The target is a MurR/RpiR family transcriptional regulator from Catenibacterium.

Target sequence: MTKMLNLYDQTLHSTLNLVNLDEFGKIVQKMYDANVIALFTSIGNYFMAECFRQNMLEIGRDIIVEKQIFYQKKVAETLKKGDIAIVISYANRTPHVEDFIRVMNKNQVTTVLISSTKESELSKLVDYHLYFASYEDSEEKIASFSSRASLQFLLDCLYACYFNRDYEKNIDYRIEHYIELS

Starting minibinder sequence: SEAARLRVIAQVLIDYAQKNLDKMTDDQRQRLADLAIAHENTPADDALGFTRIRAKVLEVLIEVEQDHN

Structure prediction before any mutation:
Amino acid sequence: MTKMLNLYDQTLHSTLNLVNLDEFGKIVQKMYDANVIALFTSIGNYFMAECFRQNMLEIGRDIIVEKQIFYQKKVAETLKKGDIAIVISYANRTPHVEDFIRVMNKNQVTTVLISSTKESELSKLVDYHLYFASYEDSEEKIASFSSRASLQFLLDCLYACYFNRDYEKNIDYRIEHYIELS
Amino acid sequence: SEAARLRVIAQVLIDYAQKNLDKMTDDQRQRLADLAIAHENTPADDALGFTRIRAKVLEVLIEVEQDHN
């Protein structure tokens, strides 16, 4: 337990040190102003992305989250100026992501990359970048825990700050459209 | 539980922000102190309360980052 709490604390502090908080604030503003918010992820991170979608849906903001690459391609081709795309990628693990980013850049979509510290060439193609701590040189179980904890933390923080941008409106929406969660 | 997890995460963020007090204005320090008190007073099952505390601590940290850019 203590070893796990220390790793959790270290992971979150490491991720906070990696995040450009000025860019984080701008991303929240872009999400608030966006017509469409779309989240692009590998299969390994899909459940966290879907949890983020459910949180946002409870305050009346639907998020596009497609599991299958074919449908992700269709989403990338459909987004346009005024939309924001949040792309979750590990370095060298999502070759289709570069193609999606290039198409979305042509369409003037705001692009955000969330990735580990071992950045690919993708960071040069996006408007904003959020890094997360991954400890890639550690045991696989430790690295997997750290990357999952960091990603969940970043998505939850985006949600929390988005929620707080218009707290009274979002609280009223939840009350009006109550969903029993059990 | 989810609220218990969010309580811990909010505390971790408060602790992180407290390591940066030397960079803060008096107003930012007071806001952080008020948030620490709010965290202590938030009911253990109030997940949304902890989520809001985290957002407000992040907003202070964003301001501090912008002040030093």

Every structure and outcome described here is a computed prediction, not a laboratory measurement.

The first step makes two substitutions in helix 1 of the binder, I9->T and Q11->R, and predicted binding is stronger. I9 lies against the target's Y8 and F153, while the smaller threonine keeps F153 and meets L12. Position 11 has no consistent contact before or after, and binder V12 loses a backbone hydrogen bond to target H13. These contacts do not readily explain the gain. Both substitutions are carried forward, and this design becomes the current lead.

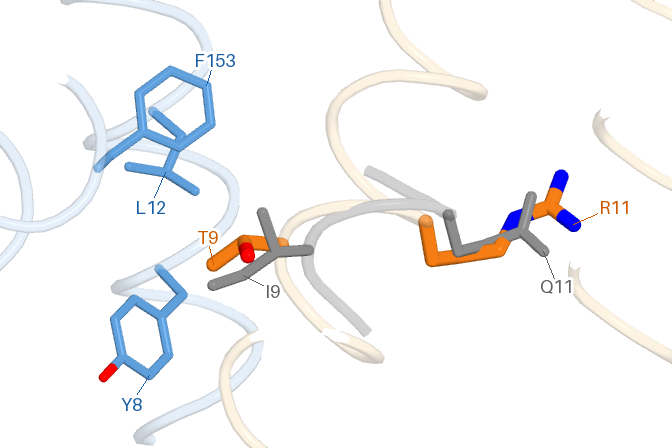
I9->T and Q11->R, with old side chains in gray, new ones in orange, and target Y8, L12 and F153 in blue. Here and below, any dashes link polar atoms that lie close in one sampled model; the text counts only contacts that most of the models share.

With E2->Y in helix 1 and T51->N in helix 3, predicted affinity rises. The tyrosine grazes target N55, as the glutamate does, and also brushes Y159. The asparagine keeps the threonine's contacts with target Y159 and A160. Elsewhere, binder L13 gains target F153 and binder L48 gains target R174, while binder R54 loses target C157. The benefit may come from a small resettling of both helices, though neither substitution can be credited alone. Both enter the current lead.

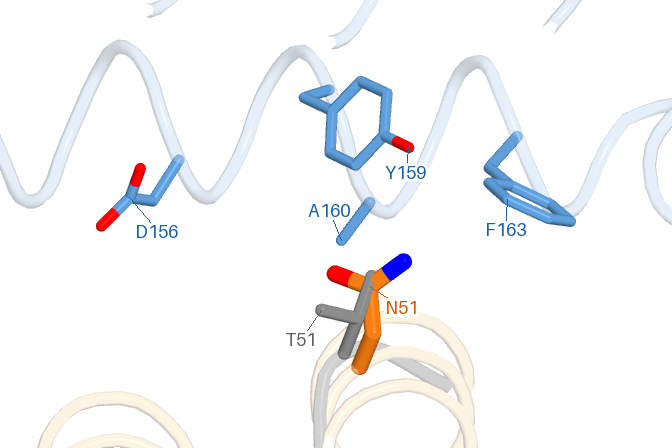
T51->N beside target D156, Y159, A160 and F163.

The next step, D15->E, leaves computed binding about the same. The aspartate in helix 1 has no regular partner, whereas the longer glutamate brings its negative charge close to target D9. Meanwhile binder R11 forms a salt bridge with that same D9, and binder V12 meets target H13. Repulsion and new attraction may roughly cancel, and the substitution is not kept.

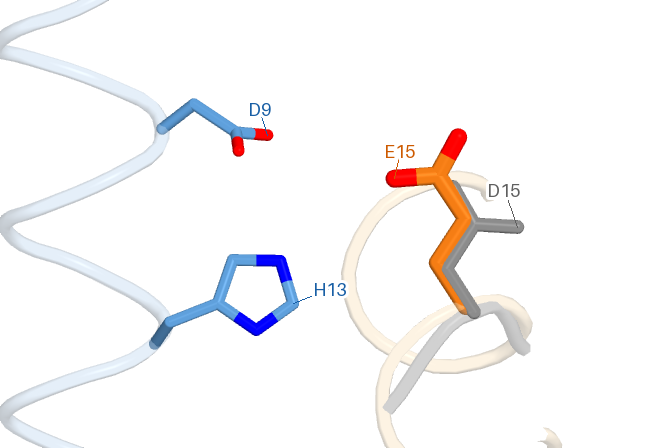
D15->E with target D9 and H13.

Combining R52->T and Q66->N in helix 3 gives a far poorer predicted binder. In the current lead, R52 hydrogen-bonds to target N164 and rests against Y167, and binder Q66 hydrogen-bonds to target D22. The variant cannot be placed reliably on the target, so its contacts are unknown. Both replacements are polar but shorter, and they may simply fail to reach these partners. The pair is dropped.

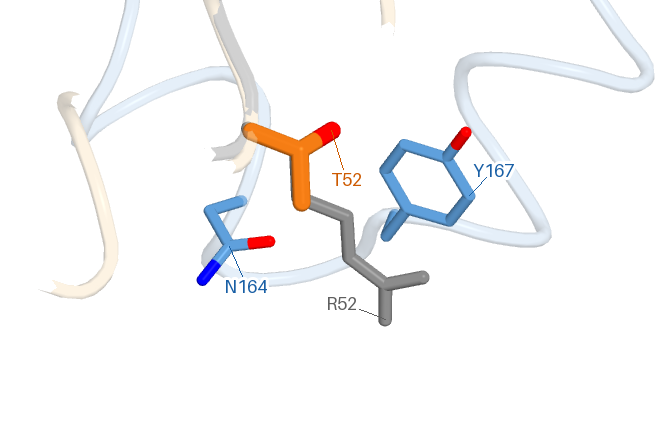
R52->T superimposed on the earlier design's pose, with target N164 and Y167.

Computed binding goes down sharply with N51->T and R52->H. The contacts offer little explanation: threonine still meets target Y159 and A160, and histidine keeps both the hydrogen bond to target N164 and the contact with Y167. Since earlier leads accommodate T51, suspicion falls on exchanging a long, charged arginine for a shorter, mostly neutral ring, but this step does not isolate that change. The current lead retains N51 and R52.

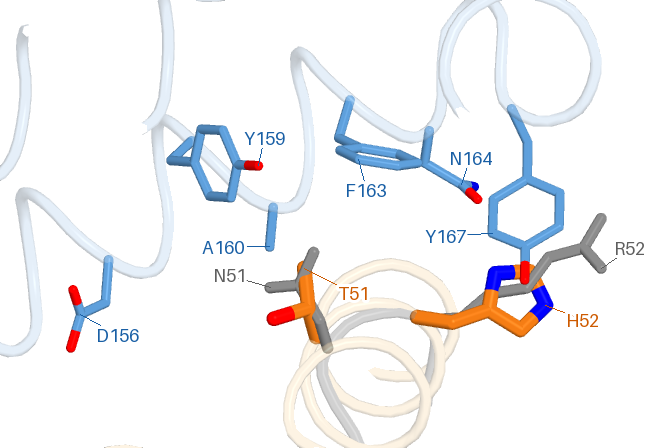
N51->T and R52->H among target D156, Y159, A160, F163, N164 and Y167.

The pair Y16->V and L61->R is computed to be strongly unfavorable. Binder Y16, in helix 1, spreads across target H13, L16 and N17 and hydrogen-bonds to N17, while binder L61, in helix 3, only skims target L21. No dependable arrangement emerges for the variant. Valine lacks the tyrosine's reach and hydroxyl group, and arginine would put a charge near a nonpolar side chain, so either could be responsible. Neither is adopted.

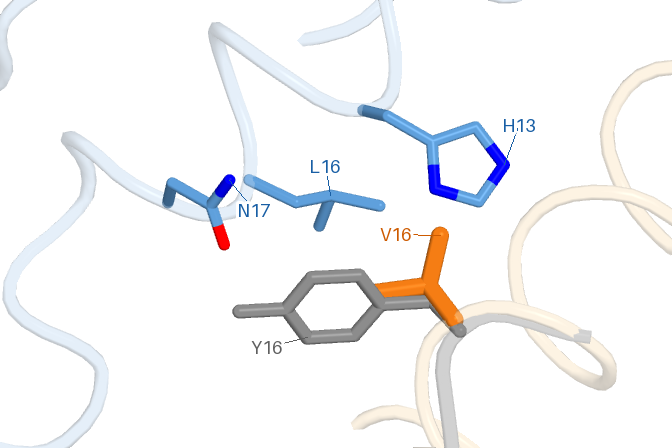
Y16->V overlaid on the earlier design's pose, with target H13, L16 and N17.

When K56->R and I62->T are made together in helix 3, predicted binding is much weaker. K56 makes only marginal contact with target N164, whereas binder I62 sits against target L21. The variant's position on the target is uncertain. Because arginine preserves the lysine's charge, the loss of nonpolar surface at position 62 seems the likelier cause, although the two effects cannot be separated. The current lead stands.

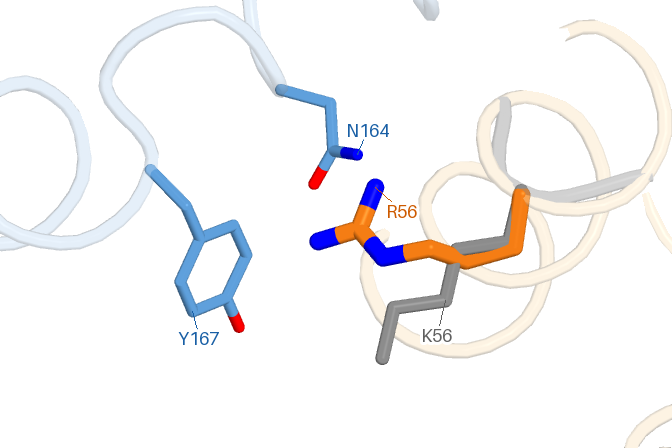
K56->R placed on the earlier design's pose, with target N164 and Y167.

Another step in helix 3 introduces R54->W and L58->V, and predicted affinity falls steeply. R54 lies against target D156, and the tryptophan extends over F153, C157 and A160 as well. The valine keeps target C161 but exchanges C157 for F24. Some contacts form elsewhere, yet binder V8, L13 and N51 lose target Y8, F153 and Y159, respectively. The bulky ring may displace neighboring packing, or the shorter valine may fill its site poorly. Both are discarded.

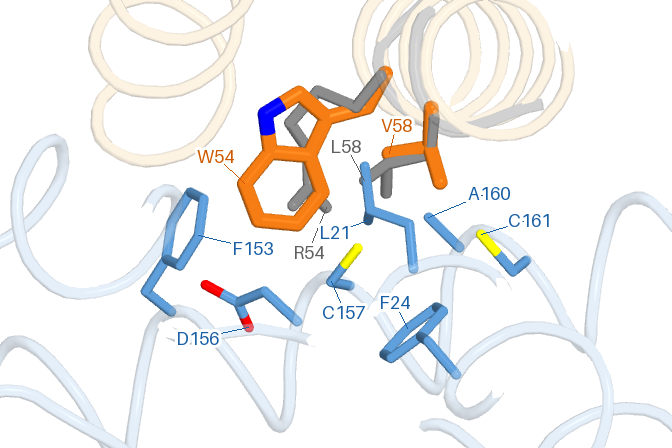
R54->W and L58->V with target L21, F24, F153, D156, C157, A160 and C161.

The design carrying T9->L and L58->F is a much poorer predicted binder. In the current lead, T9 lies against target Y8 and F153, and binder L58 against target C157 and C161. The variant has no trustworthy modelled placement. Both substitutions enlarge side chains that already press on the target, which makes crowding a plausible explanation, and neither is carried forward.

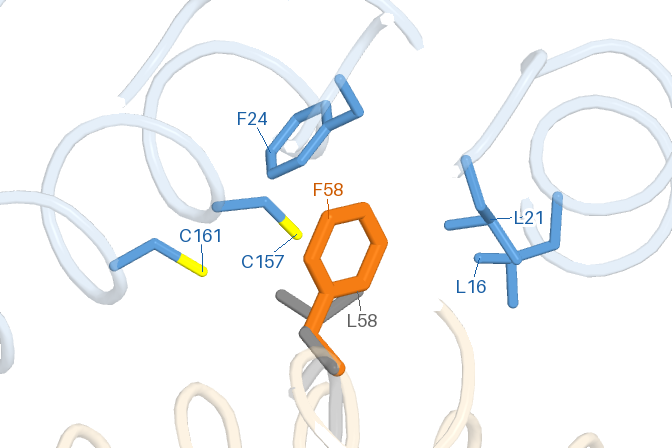
L58->F superimposed on the earlier design's pose, with target L16, L21, F24, C157 and C161.

After V12->Y in helix 1, predicted affinity is essentially unchanged. The valine touches target L12, and the tyrosine reaches Y8 and D9 in addition. Binder L6 and R54 also gain packing, but binder R52 loses its hydrogen bond to target N164. Position 12 appears to have room for a ring without drawing any net benefit from it, and the valine stays.

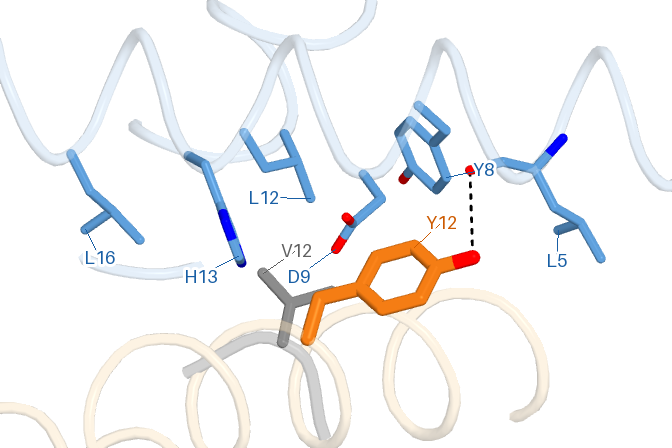
V12->Y among target L5, Y8, D9, L12, H13 and L16.

The single substitution Q66->F makes predicted binding far weaker. Glutamine both rests against target D22 and hydrogen-bonds to it, whereas phenylalanine hardly makes contact. The hydrogen bond from binder R52 to target N164 also disappears. A nonpolar ring cannot replace an amide as a donor to a carboxylate, which suggests that this polar contact helps to hold the end of helix 3 in place. Q66 is retained.

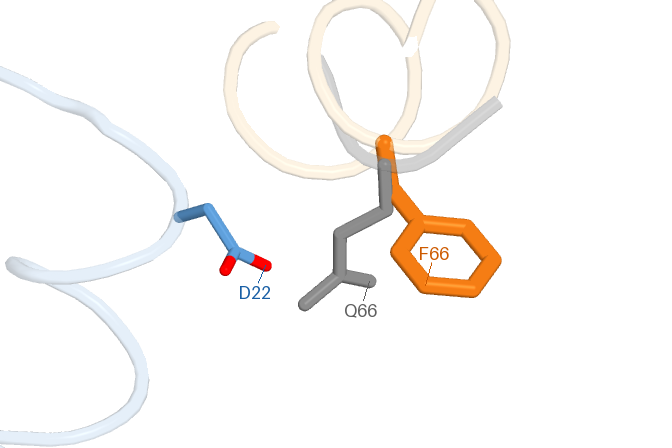
Q66->F next to target D22.

With L13->F and R52->A, computed binding goes down by a wide margin. Binder L13 ordinarily lies against target L16 and F153, and binder R52 engages target N164 and Y167. The variant's complex is too uncertain for its contacts to be read. Alanine cannot supply the arginine's side-chain hydrogen bond, and phenylalanine may crowd the site under helix 1, so the loss could arise at either position. The current lead is unaltered.

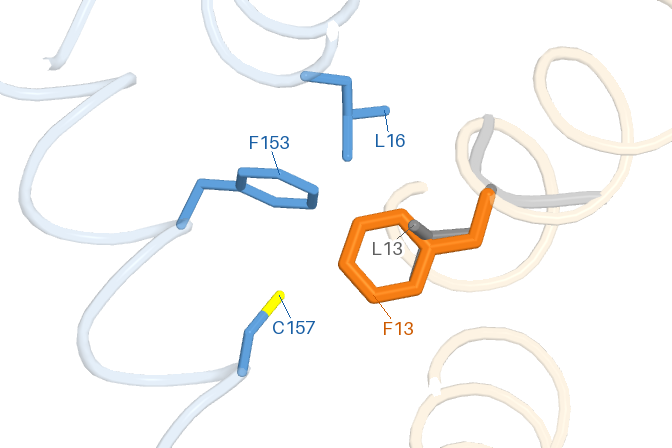
L13->F overlaid on the earlier design's pose, with target L16, F153 and C157.

The next step makes R54->I alone, and predicted binding is much stronger. Where arginine leans on target D156, isoleucine settles against C157 and A160. Binder L6 now meets target D156, binder L58 adds target F24, and binder N51 gives up target Y159 while forming a hydrogen bond to N164. Binder E59 loses its own bond to that residue.

A compact hydrophobic side chain probably suits the small, nonpolar cysteine and alanine better than a long, charged one. Tryptophan reaches these residues too, so its different outcome may reflect its bulk or the accompanying L58->V. I54 joins the current lead.

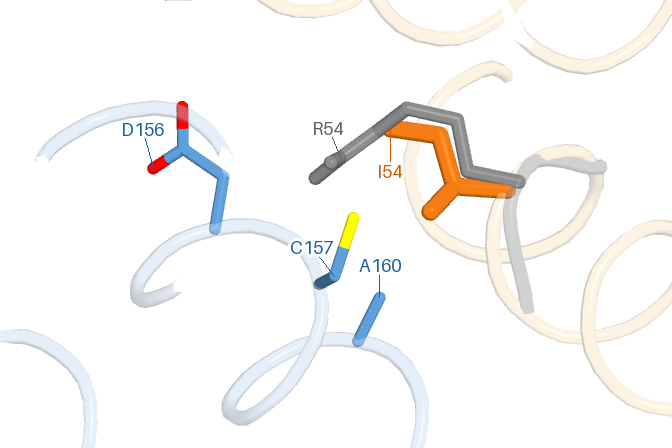
R54->I with target D156, C157 and A160.

Predicted affinity falls with L61->F. The leucine only brushes target L21, while the phenylalanine makes fuller contact with it, and binder Y16 gains packing against target N17. These additions do not account for the decline, and they show that more contact need not improve a prediction. The leucine remains.

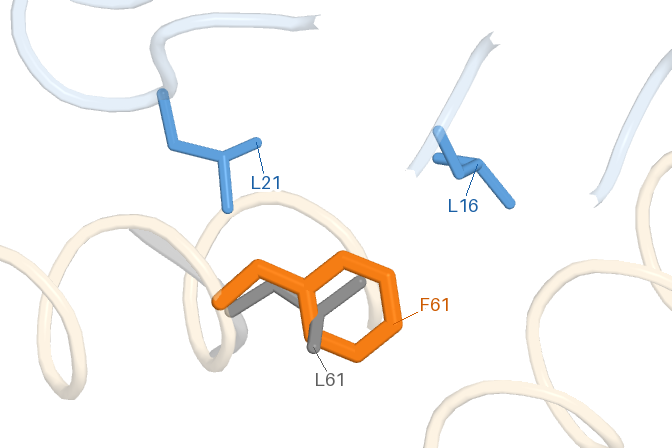
L61->F near target L16 and L21.

The substitution N51->F is computed to be roughly neutral. Asparagine touches target A160 and hydrogen-bonds to N164, and phenylalanine trades that bond for broad contact with target Y159, A160, F163 and L181. Binder K56 takes up a hydrogen bond to target N164. In helix 1, however, L6 and L13 lose target D156 and F153, and binder Y16 shifts its contacts. Gains on one helix may be offset on the other, and N51 is kept.

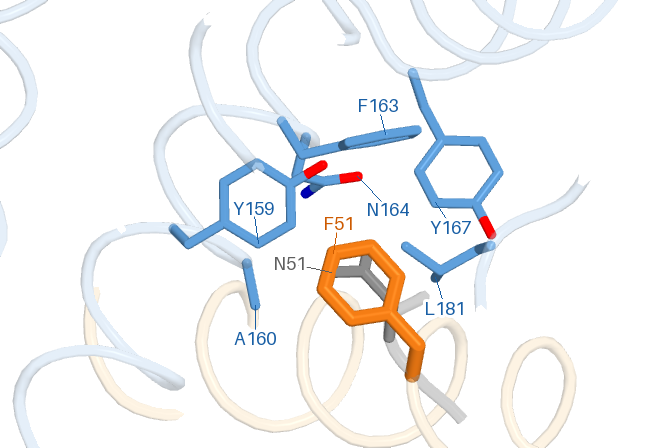
N51->F among target Y159, A160, F163, N164, Y167 and L181.

Making Y2->N together with E65->R has little effect on predicted binding. The asparagine loses the tyrosine's faint contacts with target N55 and Y159. At position 65, arginine keeps target L21 but no longer lies against D22, despite their opposite charges. Neither the ring at position 2 nor the negative charge at 65 appears essential, and the current lead stays as it is.

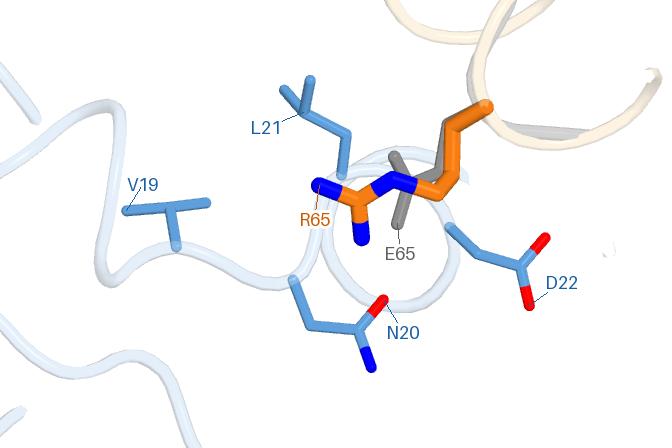
E65->R beside target V19, N20, L21 and D22.

With L48->R and A55->G in helix 3, computed binding holds about level. L48 lies against target F163, I171 and R174, whereas the arginine finds no lasting partner. Binder A55 fits against target A160, C161 and N164, which glycine only grazes. Helix 1 also loses contacts, including the hydrogen bond from Y16 to target N17. New packing of binder N51, L61 and I62 against target Y159, L21 and G25, respectively, may compensate. The pair is not taken up.

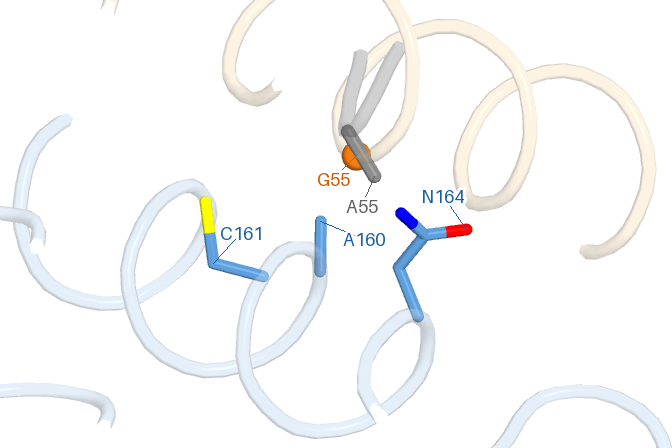
A55->G with target A160, C161 and N164.

The substitution D15->S produces no appreciable change in predicted affinity. Aspartate and serine each make only glancing contact with target H13, and the loss of packing between binder A55 and target C161 carries no evident cost. Together with the glutamate result, this suggests that position 15 is peripheral. D15 is retained.

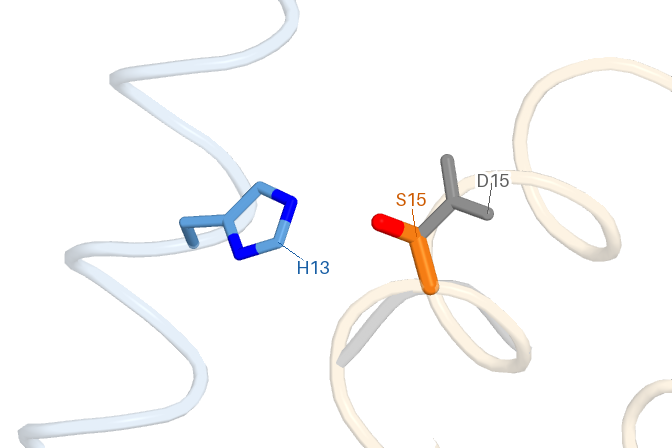
D15->S next to target H13.

The best design overall is the lead established by R54->I, which also carries E2->Y, I9->T, Q11->R and T51->N. Its predicted binding is far stronger than that of the starting design, and its interface is modelled with confidence.

Final minibinder sequence: SYAARLRVTARVLIDYAQKNLDKMTDDQRQRLADLAIAHENTPADDALGFNRIIAKVLEVLIEVEQDHN

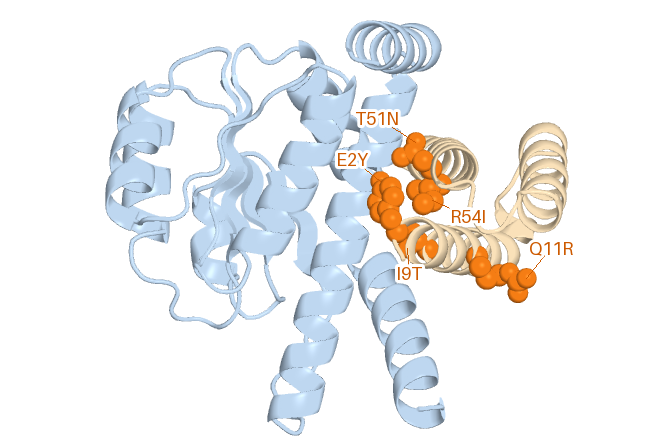
The whole final complex, with the target in pale blue, the binder in pale orange, and side chains that differ from the start as orange spheres.

Against this target, the predictions favor two helices that present a closely fitted, largely nonpolar surface flanked by polar contacts. On binder helix 1, V8, T9, V12 and L13 cover target Y8, L12, L16 and F153. Binder R5 forms a salt bridge with target D156, which binder L6 also touches, and binder Y16 lies across target H13 and L16 while hydrogen-bonding to N17. On helix 3, the clearest preference is for a compact hydrophobic residue, isoleucine, at position 54, facing target C157 and A160. Aliphatic side chains also appear favored at 58, against target F24, C157 and C161, and at 62, against target L21, although that evidence comes from paired substitutions.

Among the polar contacts, the predictions favor glutamine at binder position 66 as a hydrogen-bond partner for target D22. They probably also favor arginine at 52, against target N164 and Y167, since every pair that replaces it is strongly unfavorable. They argue against phenylalanine at 61 or 66 and, less directly, against shrinking binder Y16, resizing L58 or making position 62 polar. Binder positions 2, 12, 15, 48, 51, 55 and 65 each accept at least one replacement, alone or in a pair, with little predicted change. Enlarging a side chain merely to touch more of the target brings no dependable gain in computed binding.